The target is a bacterial VapC family toxin from a type II toxin-antitoxin system.

Target sequence: MKGKMPGTYLLDTAPLIYLMSNEDSVPSAVRRELADPGSEVFYSQISLWEIQIKYQLGKLPMSDEPAVVLPRELARYGFTKLDLTDAGIFGLSRLPSVHRDPFDRLLIVQAKLTGSTLVSPDKIFSKYPITIFW

Starting nanobody, numbered sequentially along the chain: QVQLVESGGGLVQAGGSLRLSCAASGFTIRYARFYWYRQAPGKEREWVAAIIVVIDRTRYADSVKGRFTISRDNAKNTVYLQMNSLKPEDTAVYYCNVKRNSLVAPSVYYWGQGTQVTVSA

Predicted complex (target, then binder):
Amino acid sequence: MKGKMPGTYLLDTAPLIYLMSNEDSVPSAVRRELADPGSEVFYSQISLWEIQIKYQLGKLPMSDEPAVVLPRELARYGFTKLDLTDAGIFGLSRLPSVHRDPFDRLLIVQAKLTGSTLVSPDKIFSKYPITIFW
Amino acid sequence: QVQLVESGGGLVQAGGSLRLSCAASGFTIRYARFYWYRQAPGKEREWVAAIIVVIDRTRYADSVKGRFTISRDNAKNTVYLQMNSLKPEDTAVYYCNVKRNSLVAPSVYYWGQGTQVTVSA
């Protein structure tokens, strides 16, 4: 595609988990776009935090602990870390009050402040002023 | 009241340099994404460079990597395109484009009017 600006994406936690455990749970069109070398794909430390919590609570089986699996798989996919900023945290006060999940709400702010498309199967995100891809 | 004004275009010999500016008004650039596009006569508009201002992350089209640099000055509310080692095929109208983000509303795109860059052999 000549002269087309590549897409910029921020992964929700669920798609990140799917890509590492059951890739077929991610639609083929989504996988194709995330694999395009022109695409810019971010992951958030918020997702790493959520995964760690779920793993420690016994709610997320993994082949090894997150500290081993996550760095390896993120590097294999070539995903770029999107650091949480003070502006990101304080931006929560300006986000509409649709639901209470703190991980989701921070991801939404991160996506909006960077102008990224959020990759997620969760329909709750469509209630926010954010671009969703699934 | 959102406006983007490009400047810095002109005529330059091959191998030369130019610095384009995109001065923004009506919003602060900190949480915006900026793009440079160009359009040569008879061709489709093509993407050249992008910056995510808040994290200072830049990307470039393959045709300009290593020669062009996008940057910003938050204090001047301005985005730049430094173009080095210019070639005749870089001749085009260069456009600044912004994706203005909002936590309460969908993002909106704005375009500048463009600035002509002509590179002579």

Every structure and every effect on binding described here is a computer prediction, not a measurement.

What do Asn101His and Val104Ile do to the starting design, our first baseline? Both lie in the binder's CDR3. Asn101 rests against the target's Lys112 and hydrogen-bonds to its backbone, while Val104 only grazes the target's Arg94 and Pro129.

Result: The pair is predicted to be very harmful, and the baseline stays. No reliable binding arrangement emerges, so there are no new contacts to read. Larger side chains may crowd the loop, but neither mutation can be blamed individually.

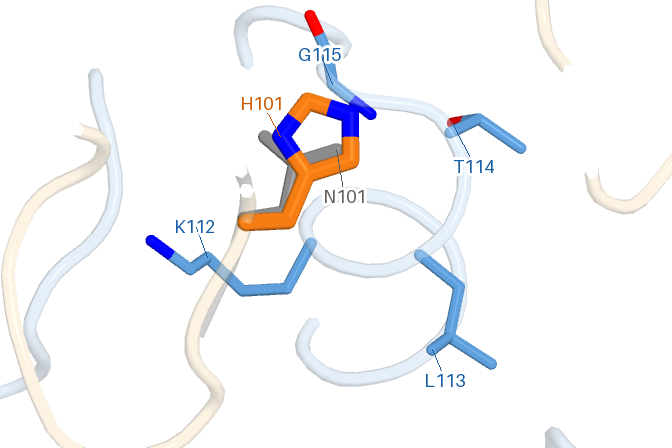
Asn101His is shown near target residues Lys112 to Gly115, with the old side chain in gray, the new one in orange and the target in blue. Each close-up shows one of several predicted models, with close polar atoms joined by dashes; some don't hold up in repeat predictions, and the text doesn't count them.

How does CDR3 respond to Val104Thr with Pro106Phe? Val104 has only its light contact with the target's Arg94 and Pro129, and Pro106 skims the target's Lys112 and Pro129.

Result: This step is expected to enhance affinity, and both mutations enter the baseline. Thr104 remains peripheral, whereas Phe106 lies against the target's Pro129 and Ile130. Covering that nonpolar patch plausibly outweighs the loss of hydrogen bonds from the binder's Arg33 and Ser107, although the threonine may contribute too.

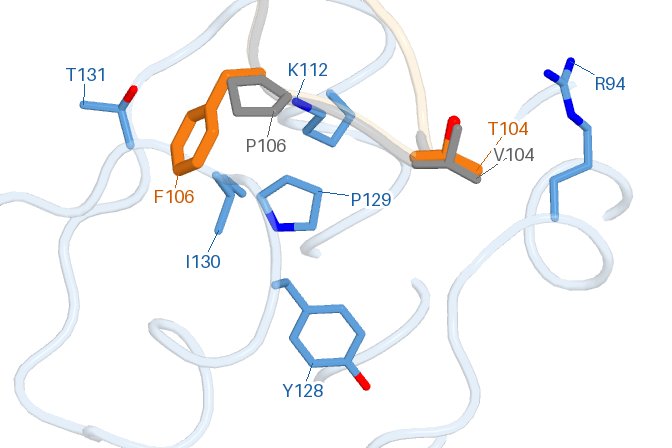
Pro106Phe and Val104Thr are shown with the target's Arg94, Lys112, Pro129 and Ile130.

What follows from Arg30Lys and Arg57Leu? In CDR1, Arg30 just brushes the target's Ala87. In CDR2, Arg57 lies against the target's Glu40 and Phe42 and forms a salt bridge with the glutamate.

Result: The design ranks much lower, and neither mutation is kept. Lys30 has no lasting contact, Leu57 retains only Phe42, and the binder's Arg33 slips off the target's Thr114 and Gly115. The missing salt bridge is the likeliest cause, since leucine cannot pair with an acid.

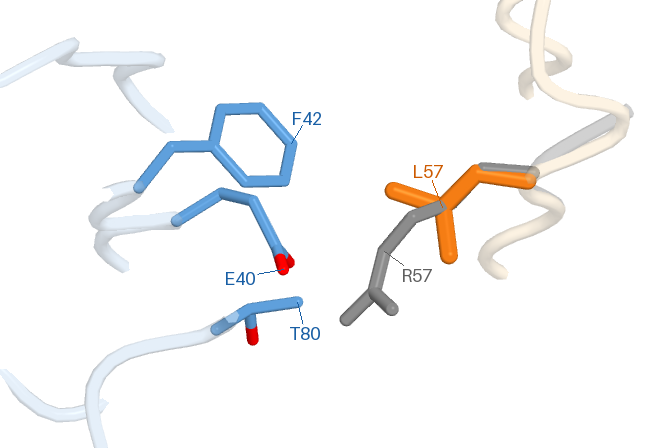
Arg57Leu is shown beside the target's Glu40, Phe42 and Thr80.

What is the effect of Arg33Asn alone? This CDR1 arginine hydrogen-bonds to the target's Thr8 and touches its Thr114 and Gly115.

Result: Asn33 is predicted to stabilize the complex and joins the baseline. It gives up the arginine's contacts and hydrogen-bonds to the backbone of the target's Thr114. Elsewhere, the binder's Tyr37 reaches the target's Met5, while the binder's Leu103 loses touch with Lys112. A short, neutral, polar side chain probably fits this uncharged spot better than a long, charged one.

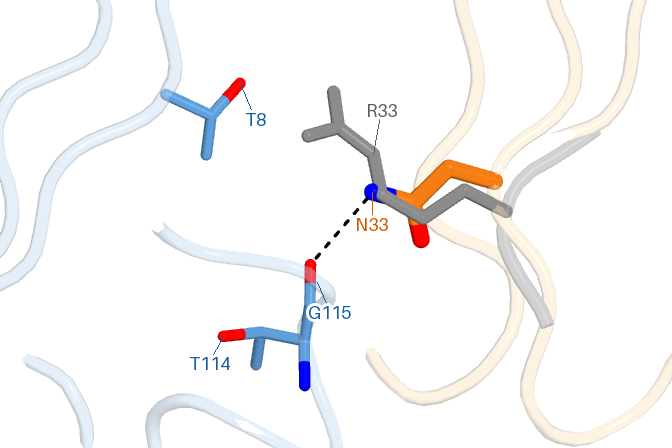
Arg33Asn is shown with the target's Thr8, Thr114 and Gly115.

How do Asn101Leu and Thr104Lys fare in CDR3? In the current baseline, Asn101 only skirts target residues Lys112 to Gly115, and Thr104 leans on the target's Arg94.

Result: Together they are expected to reduce affinity, so both are dropped. Leu101 meets the target's Leu113 and Gly115, but the binder's Val54 loses the target's Thr114. Lys104 still touches Arg94 and now places a positive charge beside it. Repulsion is a reasonable explanation, though a larger residue at binder position 101 could also be responsible.

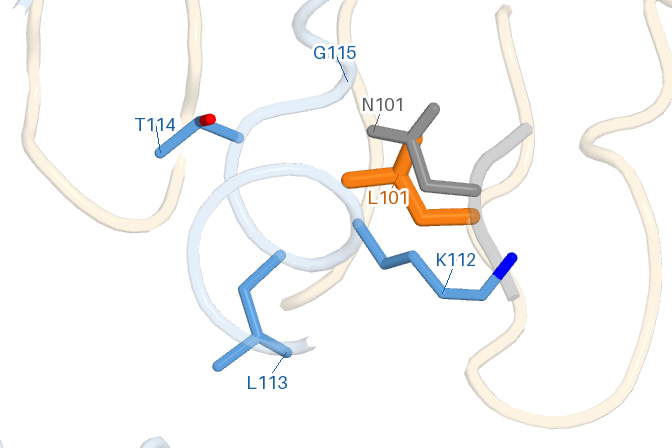
Asn101Leu is shown alongside the target's Lys112, Leu113, Thr114 and Gly115.

Does Ala105Ser change anything? This CDR3 alanine uses its backbone to hydrogen-bond with the target's Lys112.

Result: The mutation is predicted to be harmless but offers no clear gain, so the baseline keeps alanine. Ser105 makes the same bond. Because that bond comes from the main chain, an added side-chain hydroxyl probably has little bearing on it.

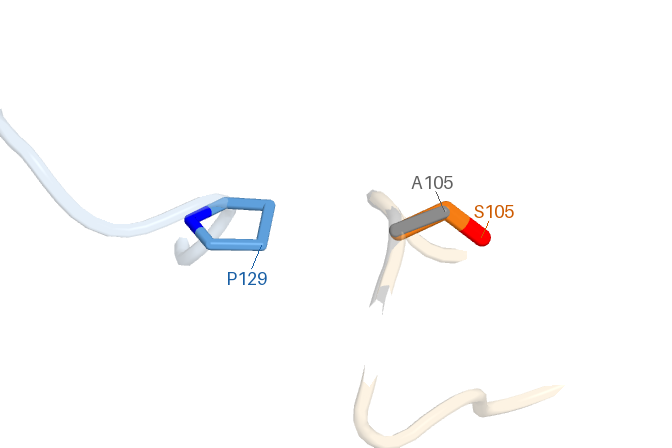
Ala105Ser is shown near the target's Pro129.

What happens with Tyr35Trp? Tyr35, in CDR1, sits against Met5 near the target's N-terminus.

Result: This single mutation is predicted to destabilize the complex severely and is discarded. The modelling no longer settles on a trustworthy bound structure. Aromatic rings generally pair well with methionine, so the likely difficulty is shape: tryptophan's double ring may not fit the space that tyrosine occupies.

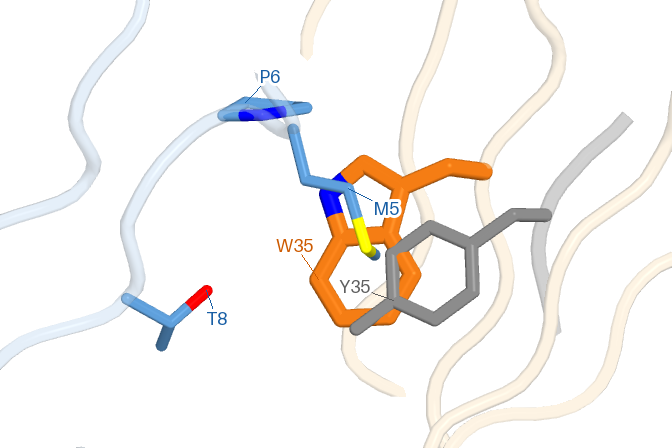
Tyr35Trp is shown with the target's Met5, Pro6 and Thr8.

What do two acidic substitutions, Arg30Asp and Ala105Glu, bring? Arg30 in CDR1 now makes no persistent contact with the target, and Ala105 in CDR3 has its backbone bond to the target's Lys112.

Result: The design ranks higher and becomes the baseline. Asp30 also stays clear of the target, and Glu105 keeps the backbone bond. The binder's Leu103 regains Lys112, while its Tyr37 leaves the target's Met5. These contacts do not readily explain the gain. A more negative binder may suit the surface around the target's Arg94 and Lys112, but neither acid forms a salt bridge.

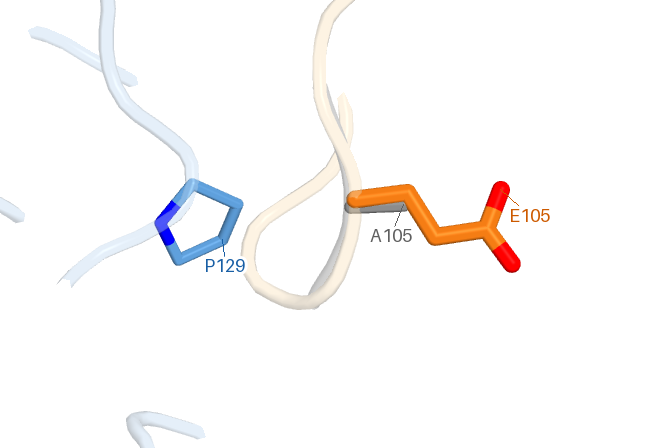
Ala105Glu is shown near the target's Pro129.

Where do Tyr31Arg and Phe106Tyr lead? Tyr31 in CDR1 contacts the target's Leu113, and Phe106 in CDR3 covers the target's Pro129 and Ile130.

Result: This combination is predicted to be harmful and is not carried forward. Both new side chains keep those partners, but Arg31 brings a positive charge close to the target's Arg94. The binder's Leu103 loses Lys112, and its Tyr37 regains Met5. Charge repulsion is again a suspect, although a cost from the hydroxyl of Tyr106 cannot be excluded.

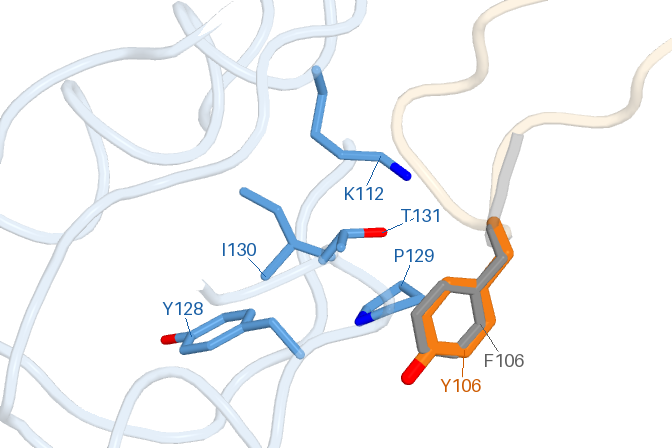
Phe106Tyr is shown with the target's Lys112 and residues Tyr128 to Thr131.

How does the interface take Tyr35Phe with Ile52Trp? Tyr35 in CDR1 touches the target's Met5, and Ile52 in CDR2 nestles against the target's Phe42 and Thr114.

Result: Affinity is expected to fall, and the baseline stands. Phe35 still meets Met5, but Trp52 trades the isoleucine's partners for the target's Thr8 and Glu40, hydrogen-bonding to Thr8. The binder's Trp47 and Arg59 add contacts with the target's Gly3 and Pro37, respectively, while its Leu103 loses Lys112. The new contacts apparently fail to make up for the lost fit or the missing tyrosine hydroxyl.

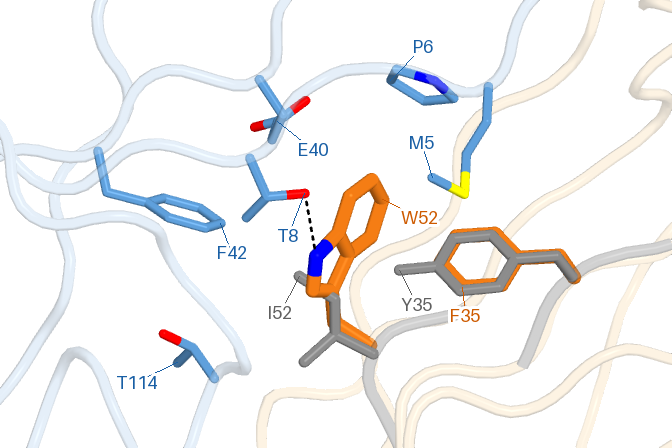
Ile52Trp and Tyr35Phe are shown with the target's Met5, Thr8, Glu40, Phe42 and Thr114.

What comes of Ile52Leu and Arg59Phe, both in CDR2? Ile52 spans the target's Phe42 and Thr114, and Arg59 lies along the target's Glu40 in a salt bridge.

Result: The pair ranks lower and is set aside. Leu52 keeps Phe42 but misses Thr114. Phe59 touches the target's Pro6, Thr8 and Glu40, yet cannot form a salt bridge. Either the lost charge pairing or leucine's different branching could account for the decline.

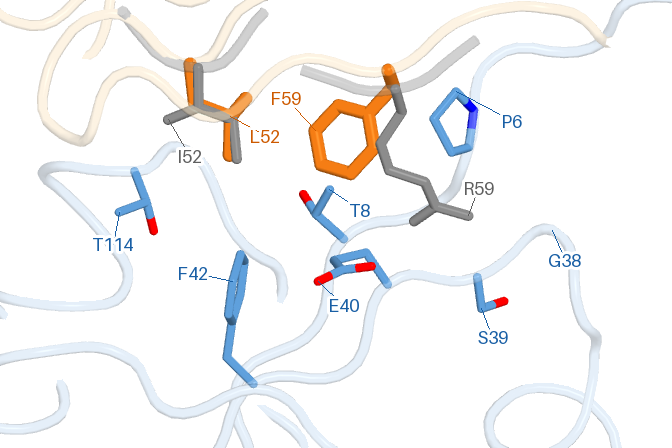
Arg59Phe and Ile52Leu are shown with the target's Pro6, Thr8, Glu40, Phe42 and Thr114.

What does Leu103Gln do by itself? This CDR3 leucine sits among the target's Gly91, Arg94, Val109, Lys112 and Leu113.

Result: The mutation is expected to reduce affinity sharply, so leucine stays. Gln103 retains only Arg94 and Leu113. The site is probably a hydrophobic pocket, lined in part by the carbon chains of the arginine and lysine, where a polar amide is a poor substitute despite its similar size.

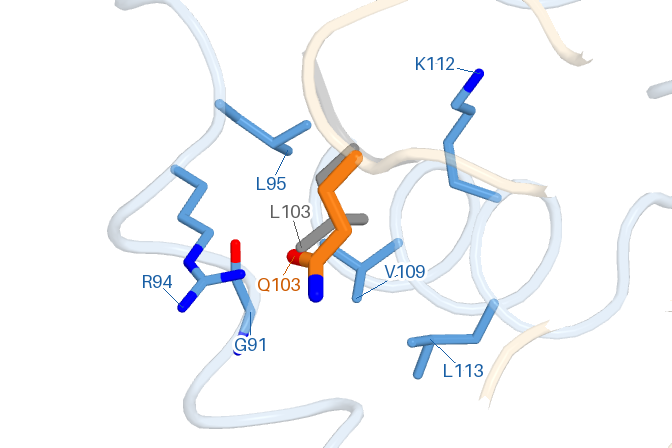
Leu103Gln is shown among the target's Gly91, Arg94, Leu95, Val109, Lys112 and Leu113.

How do Asn33Ile and Lys99Ser compare with the baseline? Asn33 in CDR1 hydrogen-bonds to the backbone of the target's Thr114. Lys99 in CDR3 touches the target's Gly115 and bonds to its backbone.

Result: They are predicted to destabilize the complex, and neither is adopted. Ile33 touches Thr114 without a hydrogen bond, and Ser99 has no stable contact. The binder's Val54 and Ile55 lose Thr114, and Ile55 also loses the target's Phe42, despite new contacts elsewhere with the target's Ala87 and Met5. The bonds to the target's backbone may help hold the loops in register, though this step cannot separate their roles.

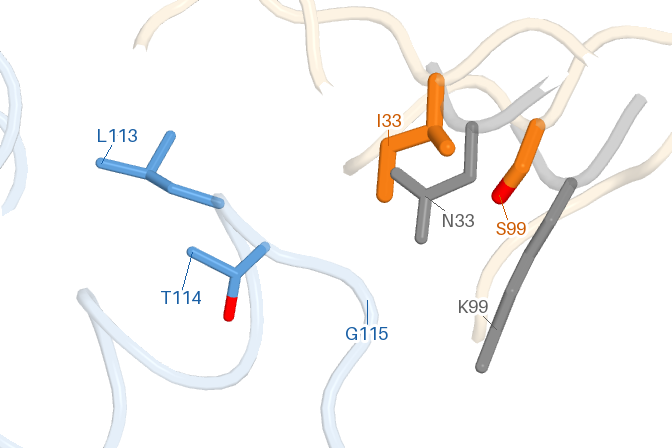
Asn33Ile and Lys99Ser are shown with the target's Leu113, Thr114 and Gly115.

What is the outcome of Tyr35Arg with Ile55Pro? Tyr35 in CDR1 adjoins the target's Met5, and Ile55 in CDR2 rests on the target's Phe42, Leu82 and Thr114.

Result: The design ranks far lower, leaving the baseline unchanged. Its placement on the target is too uncertain to interpret. Arginine would put a charge against a nonpolar methionine, and proline could bend CDR2 away from its hydrophobic patch. Either might be enough.

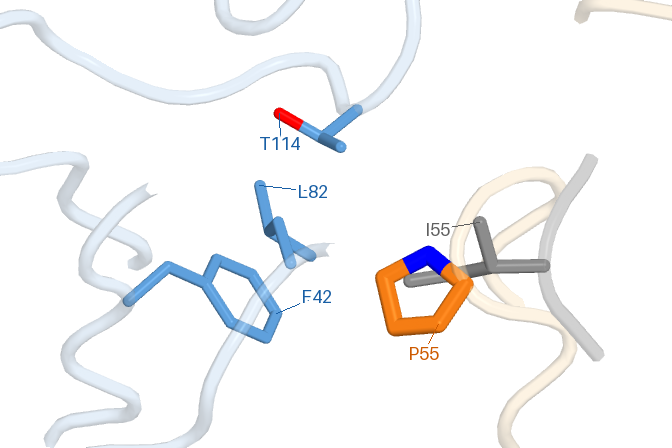
Ile55Pro is shown with the target's Phe42, Leu82 and Thr114.

What difference does Phe106Met make? The CDR3 phenylalanine lies over the target's Pro129 and Ile130.

Result: The design ranks about level with the baseline, which keeps phenylalanine. Met106 reaches the same partners, suggesting that this patch needs a sizeable nonpolar side chain, though not necessarily a ring.

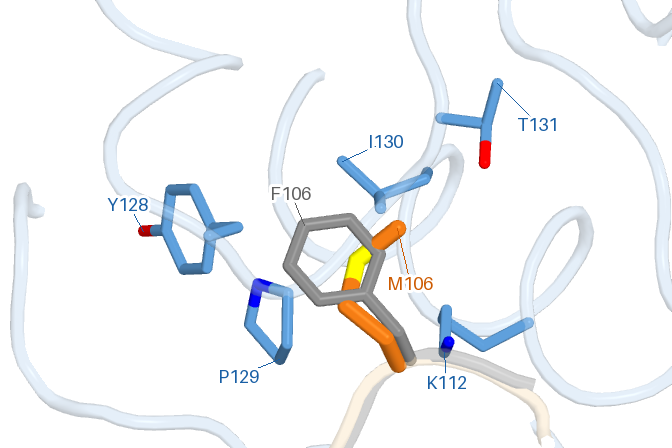
Phe106Met is shown with the target's Lys112 and residues Tyr128 to Thr131.

And what about Arg57Lys? This CDR2 arginine forms a salt bridge with the target's Glu40.

Result: The swap is predicted to be harmless, with no clear advantage, and arginine is retained. Lys57 preserves the salt bridge. Set beside the earlier step containing Arg57Leu, this suggests that positive charge matters more here than which basic residue supplies it.

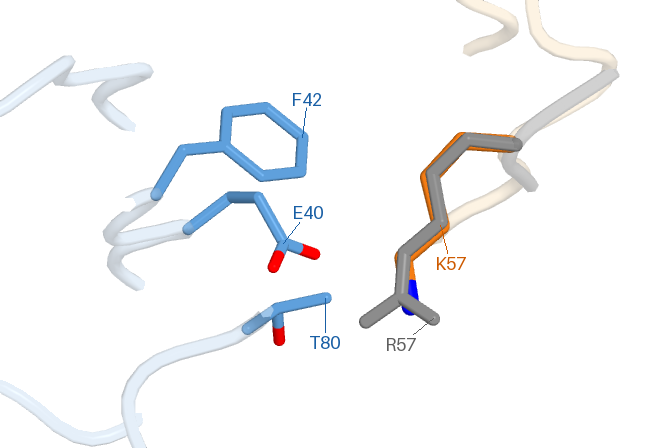
Arg57Lys is shown beside the target's Glu40, Phe42 and Thr80.

The best design carries Arg30Asp, Arg33Asn, Val104Thr, Ala105Glu and Pro106Phe. It ranks far higher than the starting nanobody, and its interface is predicted with confidence.

Final sequence: QVQLVESGGGLVQAGGSLRLSCAASGFTIDYANFYWYRQAPGKEREWVAAIIVVIDRTRYADSVKGRFTISRDNAKNTVYLQMNSLKPEDTAVYYCNVKRNSLTEFSVYYWGQGTQVTVSA

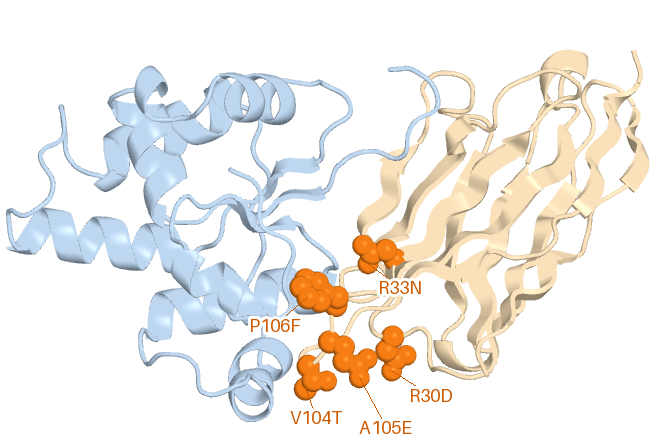
The whole final complex is shown with the target in pale blue, the binder in pale orange and the side chains that differ from the start as orange spheres.

For this target, the predictions favor nonpolar side chains fitted to particular patches. The clearest cases are the binder's Leu103, in the pocket around the target's Val109 and Leu113, and its Tyr35, against the target's Met5, where framework Trp47 also lies. Phenylalanine or methionine at binder position 106 covers the target's Pro129 and Ile130. The binder's Ile52 and Ile55 suit the surface around the target's Phe42 and Thr114, although they were changed only in paired mutations.

Among polar contacts, the predictions favor arginine or lysine at binder position 57 and arginine at 59, facing the target's Glu40. The binder's Asn33 and Lys99 bond to the target's backbone at Thr114 and Gly115. Binder position 105 holds the target's Lys112 through its main chain and accepts alanine, serine or glutamate.

The predictions argue most directly against glutamine at binder position 103 and tryptophan at 35. More tentatively, they advise against enlarging positions 52 and 101, putting proline at 55, removing the charges facing the target's Glu40, or placing positive charge at binder positions 31 and 104, near the target's Arg94.